# Antibody variants against a cotton K-box domain-containing protein

The target is a K-box domain-containing protein from Gossypium (cotton), possibly a single domain of it. The site is a helical surface that mixes nonpolar, polar and charged side chains, and the binder is an antibody Fv.

Target sequence: MENTNYEEELKNDRRLVCSLIYEINCRKEQLSQMEREYNEMTSTLRGLINGLIAKINSKDSNLWGWELQYNVTVRQLKGKNAALRLAFAEGTLDYMCM

Starting binder: VH: QVQLQESGPGLVKPSETLSLTCTVSGFSIEDYGLHWVRQAPGKGLEWLGVINYEGKTLYNTPFTSRLTISVDTSKNQFSLKLSSVTAADTAVYYCARQELMAFDHWGQGTLVTVSS VL: EIVLTQSPDFQSVTPKEKVTITCRASQSVGNLLHWYQQKPDQSPKLLIKHATFLASGIPSRFSGSGSGTDFTLTINSLEAEDAATYYCQQHFSFPLTFGQGTKLEIK

In silico complex, binder last:
Amino acid sequence: MENTNYEEELKNDRRLVCSLIYEINCRKEQLSQMEREYNEMTSTLRGLINGLIAKINSKDSNLWGWELQYNVTVRQLKGKNAALRLAFAEGTLDYMCM
Amino acid sequence: QVQLQESGPGLVKPSETLSLTCTVSGFSIEDYGLHWVRQAPGKGLEWLGVINYEGKTLYNTPFTSRLTISVDTSKNQFSLKLSSVTAADTAVYYCARQELMAFDHWGQGTLVTVSS
Amino acid sequence: EIVLTQSPDFQSVTPKEKVTITCRASQSVGNLLHWYQQKPDQSPKLLIKHATFLASGIPSRFSGSGSGTDFTLTINSLEAEDAATYYCQQHFSFPLTFGQGTKLEIK
């Protein structure tokens, strides 16, 4: 068996391993960014709900202002969730790892 | 890319109506709260009001009788009209987009001077 | 109406030092407290949302903490480009209000 053939097979195996390591690190980064966005969305919802409950309990005159915020914010959360689900399904979230 | 840009006359005479337009791009105007904020020269920021996708508005208390915010979704624009202006209304006027209850993008601002 | 009081009004600081700016609300705003940076002749720029969350594209030297009525913006290693006026803003109760601002200058 030629020494050249063995060395080329070894180089190909090393390239494959490096490519897989690179892809795994890219997926870790994507998951980290998704977790951050989810935490921001959850924090937004917590703030909105707690504020609305406080306004209802106090019978604040600005309750309809909170309804405005609720409707806008829920639409935004639905949109962000849908975009994340689509990007995951298509693998298009982040090209810097490819 | 998300952009907001204010436009309108930079000089308005006292007692007349200040009229500004914010032109937006890079997002659907119907998905966001759209706000006006102003800043008098050398002063802090003052919230004026908001309009949402249903056309509902909420105005800061001192402006309820003078302020009108409206939206034209076909032109990707929303506008501000402030009637009966005085020198106290001289300020830089900003439009801003609300995302998840924060102002994530602002226009560049336009100075409006109220002077005879 | 919720009044936001910032401290200090003005601070002259040396590069690389840690800077702390506080915002105190007259009543609880939960976590709906945001920080903006405004450089001369520019529009405000969102730095921190919901008291603690870094906005997109903001350097990690900026951080926020607090909830309820007492909030803090921290710049851990001041850079020359951080010279600006900083505003807190609450989105808990209408009318929406801003703090009076804190101006940072470089020594």

Residues are numbered sequentially along each chain, not by an antibody scheme. All structures and binding effects are computed estimates that await experimental testing. Each variant is built on, and compared with, the best design so far, called the incumbent.

## Light-chain F53N

Light-chain F53, in CDR-L2, rests against target N39, E40 and S43. With F53N, predicted binding is about level with the incumbent, which stays. The asparagine hydrogen-bonds to target S43, and this may offset the lost aromatic packing.

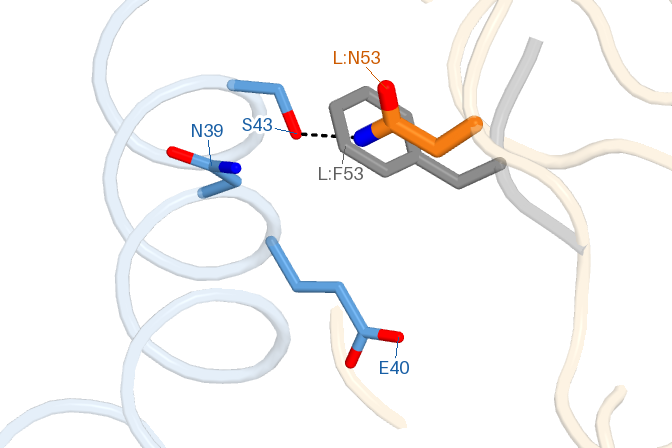
Light-chain F53N, with the old side chain in gray, the new one in orange and target N39, E40 and S43 in blue. Each close-up shows one of several predicted models, with close polar atoms joined by dashes; some don't hold up in repeat predictions, and the text doesn't count them.

## Heavy-chain M101S and light-chain K49R

Heavy-chain M101, in CDR-H3, contacts target T44, L48 and W66, while light-chain framework residue K49 forms a salt bridge with target E40. If M101S and K49R are introduced together, the binder is expected to be a looser partner, and the pair is dropped. No reliable pose emerges. Arginine preserves the charge whereas serine gives up nonpolar bulk, so M101S is the likelier cause, though neither is tested alone.

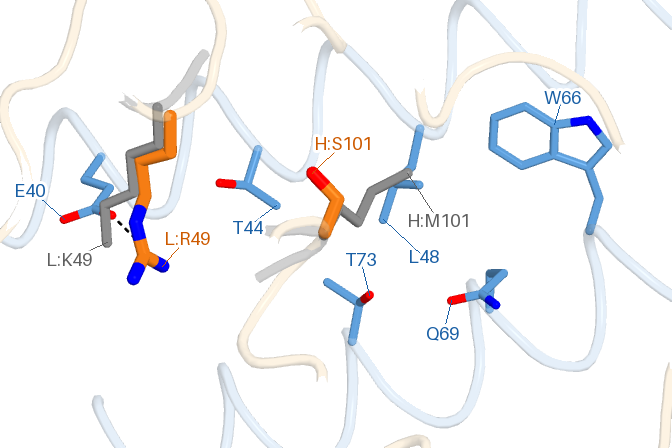
Heavy-chain M101S and light-chain K49R with target E40, T44, L48, W66, Q69 and T73.

## Heavy-chain Y32K and L100S

Heavy-chain Y32, in CDR-H1, grazes target V72 and Q76. Heavy-chain L100, in CDR-H3, lies against target T44, L77 and K80 and makes a backbone hydrogen bond to Q76. Following Y32K and L100S, predicted binding is reduced, and neither is kept. The complex cannot be modelled with confidence. Lost leucine packing, a new positive charge near a basic stretch of the target, or both could be responsible.

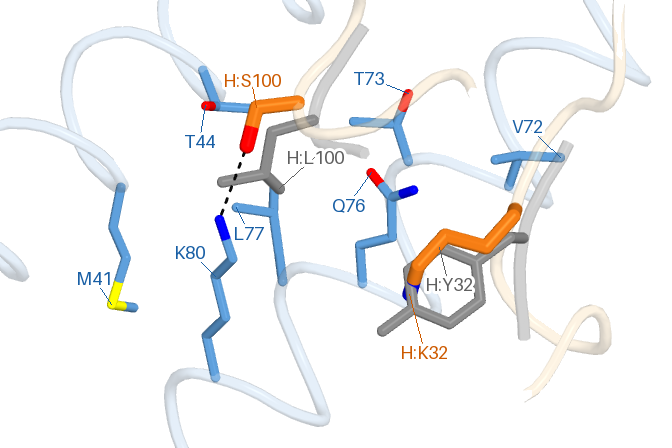
Heavy-chain Y32K and L100S with target T44, V72, Q76, L77 and K80.

## Heavy-chain Y53E and light-chain L32H

Heavy-chain Y53, in CDR-H2, touches target N71, V72 and R75, and light-chain L32, in CDR-L1, meets target G47 and W66. The variant combining Y53E and L32H shows a computed loss in affinity and is set aside. Its placement is uncertain. Both changes put more polar groups beside nonpolar surface, a plausible cost that cannot be divided between them.

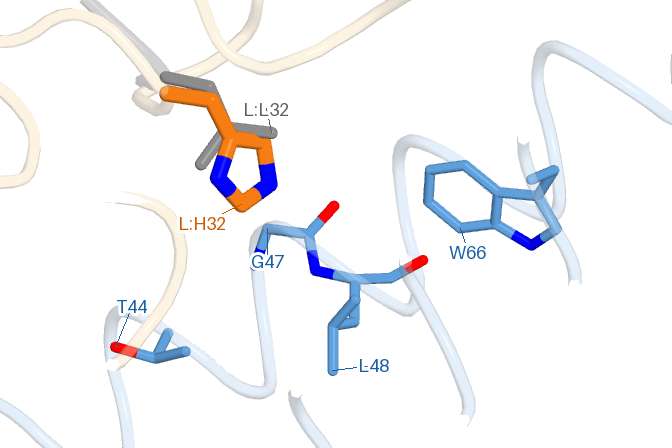
Light-chain L32H with target T44, G47, L48 and W66.

## Heavy-chain M101L and light-chain F92Y

Heavy-chain M101 sits on target T44, L48 and W66, and light-chain F92, in CDR-L3, covers target G51. Applied together, M101L and F92Y are predicted to be detrimental to binding, so the incumbent stands. Both changes are conservative, and there is no dependable structure to explain the result.

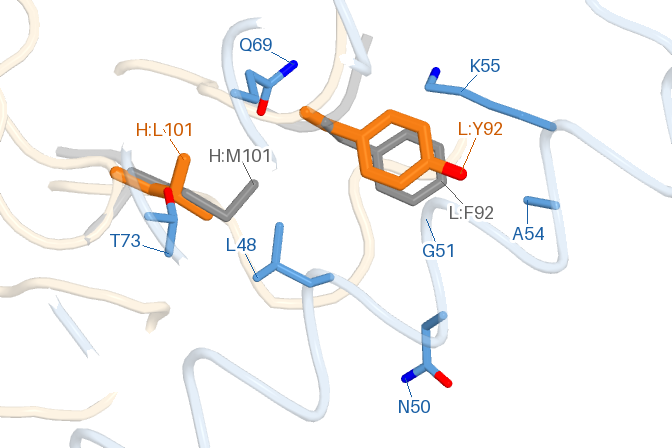
Heavy-chain M101L and light-chain F92Y with target L48, N50, G51, A54, Q69 and T73.

## Heavy-chain T57D

Heavy-chain T57, in CDR-H2, only brushes target W64. T57D leaves modelled engagement comparable to the incumbent's and is not adopted. D57 makes a backbone hydrogen bond to target W64, which heavy-chain K56 now also touches. Heavy-chain N52 loses contact with target L68, and heavy-chain Y53 with target N71 and V72, so gains and losses may cancel.

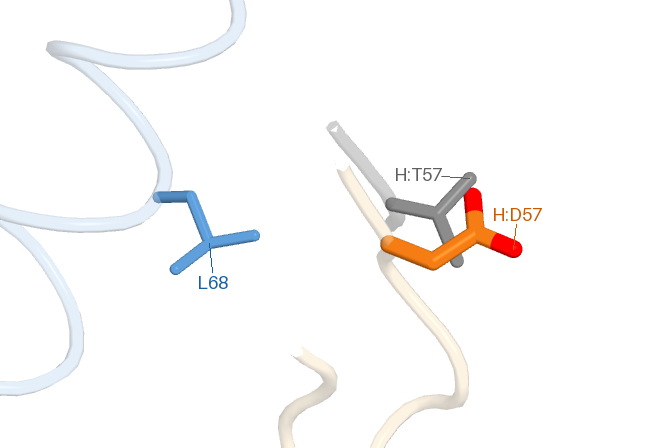
Heavy-chain T57D with target L68.

## Heavy-chain Y53F

Y53F removes the hydroxyl from the heavy-chain ring facing target N71, V72 and R75. The prediction is essentially no change, and tyrosine stays. Phenylalanine still reaches target V72 and R75, suggesting that the hydroxyl adds little. Light-chain L32 and S93 lose their respective contacts with target W66 and K55 at no evident cost.

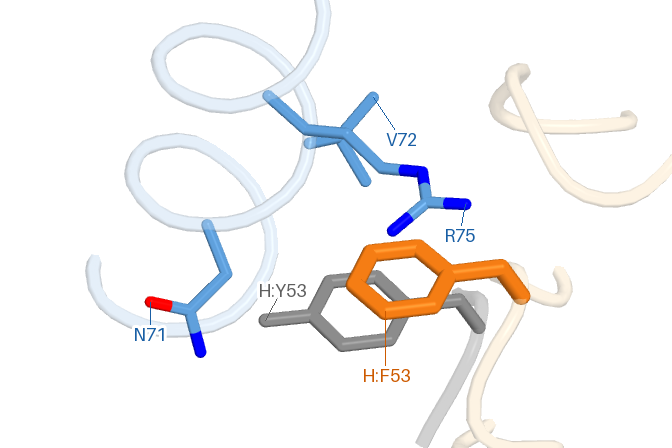
Heavy-chain Y53F with target N71, V72 and R75.

## Light-chain H91S

Light-chain H91, in CDR-L3, hydrogen-bonds to target Q69. If H91S is introduced, the binder is expected to be a tighter partner, and this variant becomes the incumbent.

The link to target Q69 is now a backbone hydrogen bond. Heavy-chain K56 gains packing with target W64, and light-chain L54 a backbone hydrogen bond to target R36, while heavy-chain Y53 and E99 lose packing with target N71 and K80, respectively. The smaller side chain may relieve crowding and let the interface resettle.

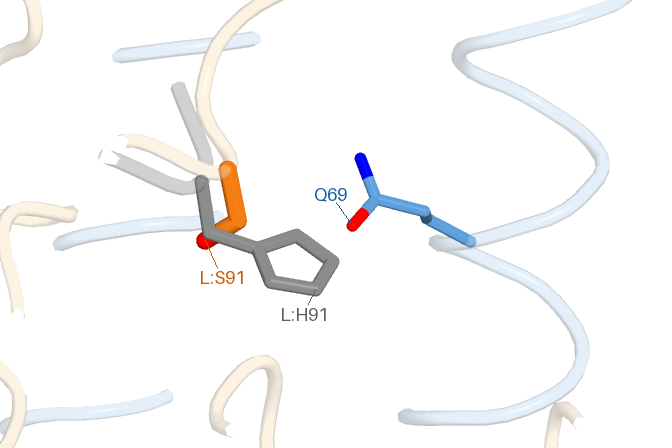
Light-chain H91S with target Q69.

## Heavy-chain Y53E and M101D

In the new incumbent, heavy-chain Y53 contacts target V72 and R75, and heavy-chain M101 contacts target L48, W66, Q69 and T73. Following Y53E and M101D, predicted binding is sharply reduced, and both are discarded. No trustworthy pose is available. Burying a carboxylate near target L48 and W66 would probably be costly, but Y53E may also contribute.

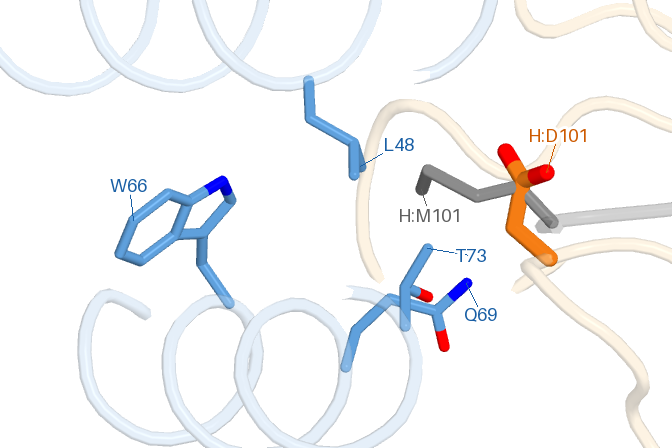
Heavy-chain M101D with target L48, W66, Q69 and T73.

## Heavy-chain E30W

Heavy-chain E30, in CDR-H1, makes a backbone hydrogen bond to target R75. Variant E30W shows little change in computed affinity and is not retained. Tryptophan keeps that bond, which may explain why so different a side chain is tolerated. Elsewhere, light-chain S93 loses its hydrogen bond to target K55.

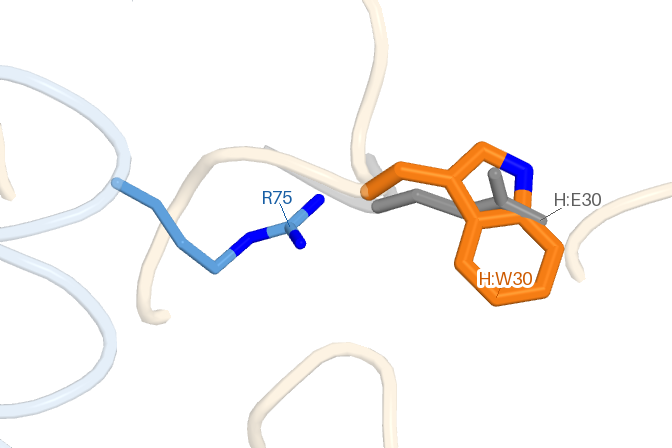
Heavy-chain E30W with target R75.

## Heavy-chain L100W

Heavy-chain L100 nestles among target E40, T44, L77 and K80, with a backbone hydrogen bond to Q76. Applied to this binder, L100W is predicted to be strongly detrimental, and leucine stays. Without a reliable pose, one can only infer that the indole is too large for this space. The earlier loss involving L100S is compatible with a need for medium-sized nonpolar bulk.

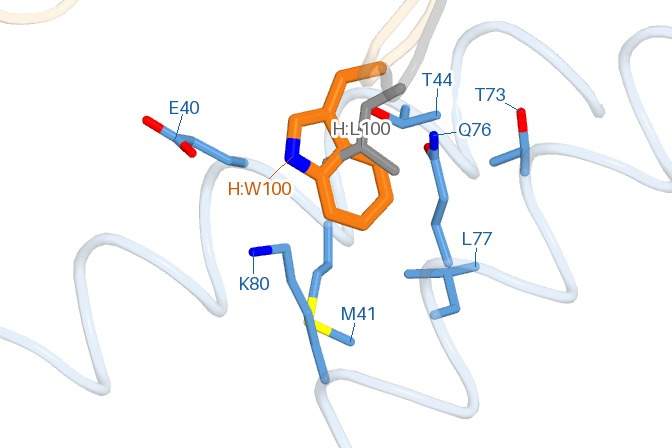
Heavy-chain L100W with target E40, T44, Q76, L77 and K80.

## Heavy-chain G33L

Heavy-chain G33, in CDR-H1, scarcely reaches target V72. G33L improves modelled engagement and joins light-chain H91S in the incumbent. The leucine lies against target L68, Q69 and V72, probably filling space that glycine leaves empty. This appears to outweigh the lost contacts of heavy-chain V50 with target L68 and of heavy-chain Y53 with target V72 and R75.

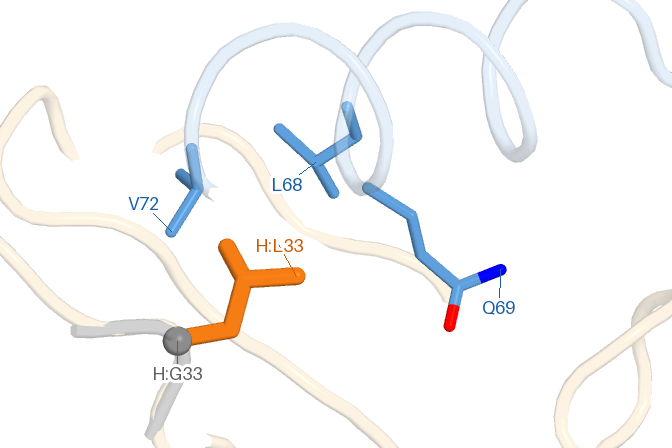
Heavy-chain G33L with target L68, Q69 and V72.

## Heavy-chain L58Y

Heavy-chain L58, in CDR-H2, leans on target W64. With L58Y, predicted binding roughly matches the incumbent, which is retained. Tyrosine touches target W64 and G65, and light-chain F92 gains contact with target N50. The added contacts bring no clear benefit, perhaps because leucine already covers the tryptophan adequately.

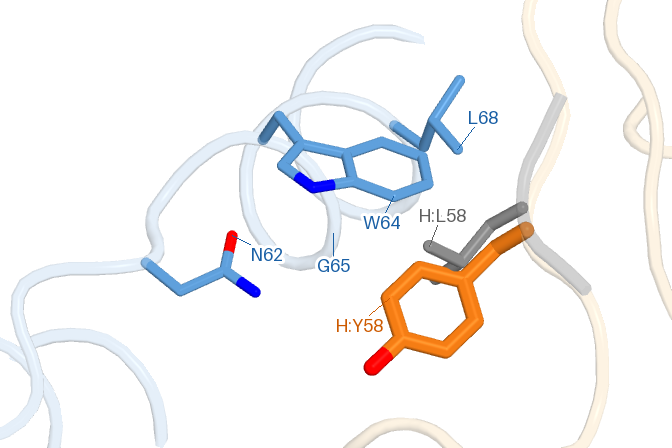
Heavy-chain L58Y with target N62, W64, G65 and L68.

## Heavy-chain M101L

Heavy-chain M101 now contacts target W66, Q69 and T73. If M101L is introduced alone, the binder is expected to hold about as tightly as before, and the incumbent stays. Leucine trades target W66 for L48 while keeping Q69 and T73, apparently an even exchange. This casts suspicion on light-chain F92Y in the earlier pairing, although that variant has a different background.

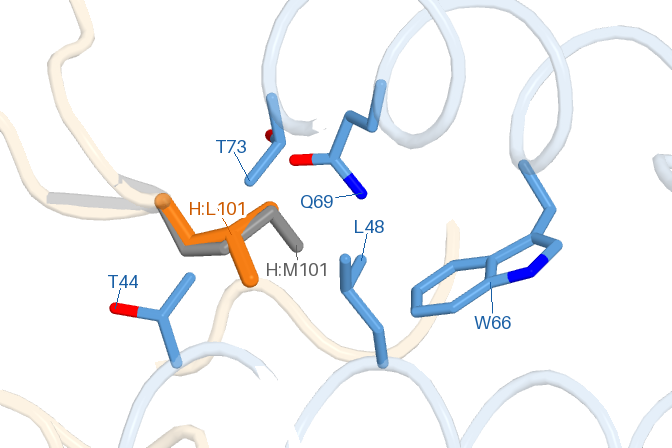
Heavy-chain M101L with target T44, L48, W66, Q69 and T73.

## Heavy-chain M101L and light-chain G30S

Heavy-chain M101 again starts against target W66, Q69 and T73, while light-chain G30, in CDR-L1, makes marginal contact with target N50. Following M101L and G30S, predicted binding is enhanced, and both are carried forward.

Heavy-chain L101 meets target T44, L48 and Q69, and light-chain S30 both packs against and hydrogen-bonds to target N50. Light-chain N31 and F53 gain contacts with target S43, and light-chain F92 with target N50. Light-chain contacts with target G47 (from N31) and R36 (from F53) are lost, as is a close approach of like charges between heavy-chain E99 and target E40. Because M101L alone is about neutral on the same incumbent, G30S likely makes the difference, by itself or in concert with the leucine.

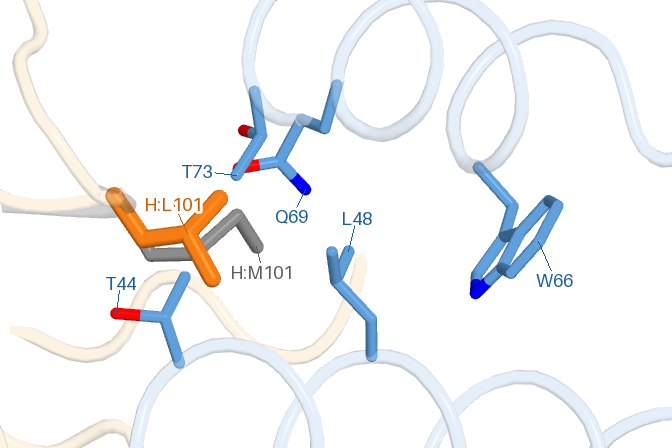
Heavy-chain M101L in the paired variant, with target T44, L48, W66, Q69 and T73.

## The resulting design and the target's preferences

The best design carries heavy-chain G33L and M101L with light-chain G30S and H91S, and its predicted binding is far better than that of the start.

Final binder: VH: QVQLQESGPGLVKPSETLSLTCTVSGFSIEDYLLHWVRQAPGKGLEWLGVINYEGKTLYNTPFTSRLTISVDTSKNQFSLKLSSVTAADTAVYYCARQELLAFDHWGQGTLVTVSS VL: EIVLTQSPDFQSVTPKEKVTITCRASQSVSNLLHWYQQKPDQSPKLLIKHATFLASGIPSRFSGSGSGTDFTLTINSLEAEDAATYYCQQSFSFPLTFGQGTKLEIK

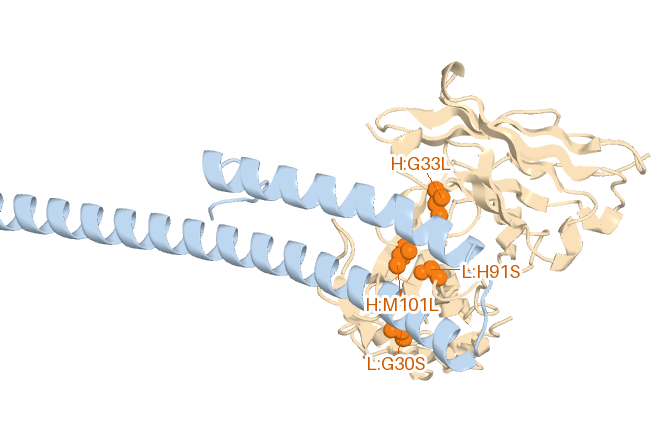
The whole final complex, with the target in pale blue, the binder in pale orange and side chains that differ from the start as orange spheres.

The predictions favor medium-sized nonpolar side chains at the heart of the interface: leucine at heavy-chain 33 against target L68 and V72, leucine at heavy-chain 100 between target T44 and L77, and leucine or methionine at heavy-chain 101 near target L48. They favor small polar residues at light-chain 91 and 30, facing target Q69 and N50, respectively.

Around this core, the model pairs heavy-chain E30 and D31 with target R75, heavy-chain E99 with target K80, and light-chain K49 with target E40. The variants do not establish that these salt bridges are needed. Heavy-chain 30, 53, 57 and 58 and light-chain 53 each tolerate the single change tried, without clear gain.

The predictions argue most directly against tryptophan-sized bulk at heavy-chain 100. With less certainty, since the evidence comes from paired changes, they disfavor serine at heavy-chain 100 or 101 and acidic residues at heavy-chain 53 or 101.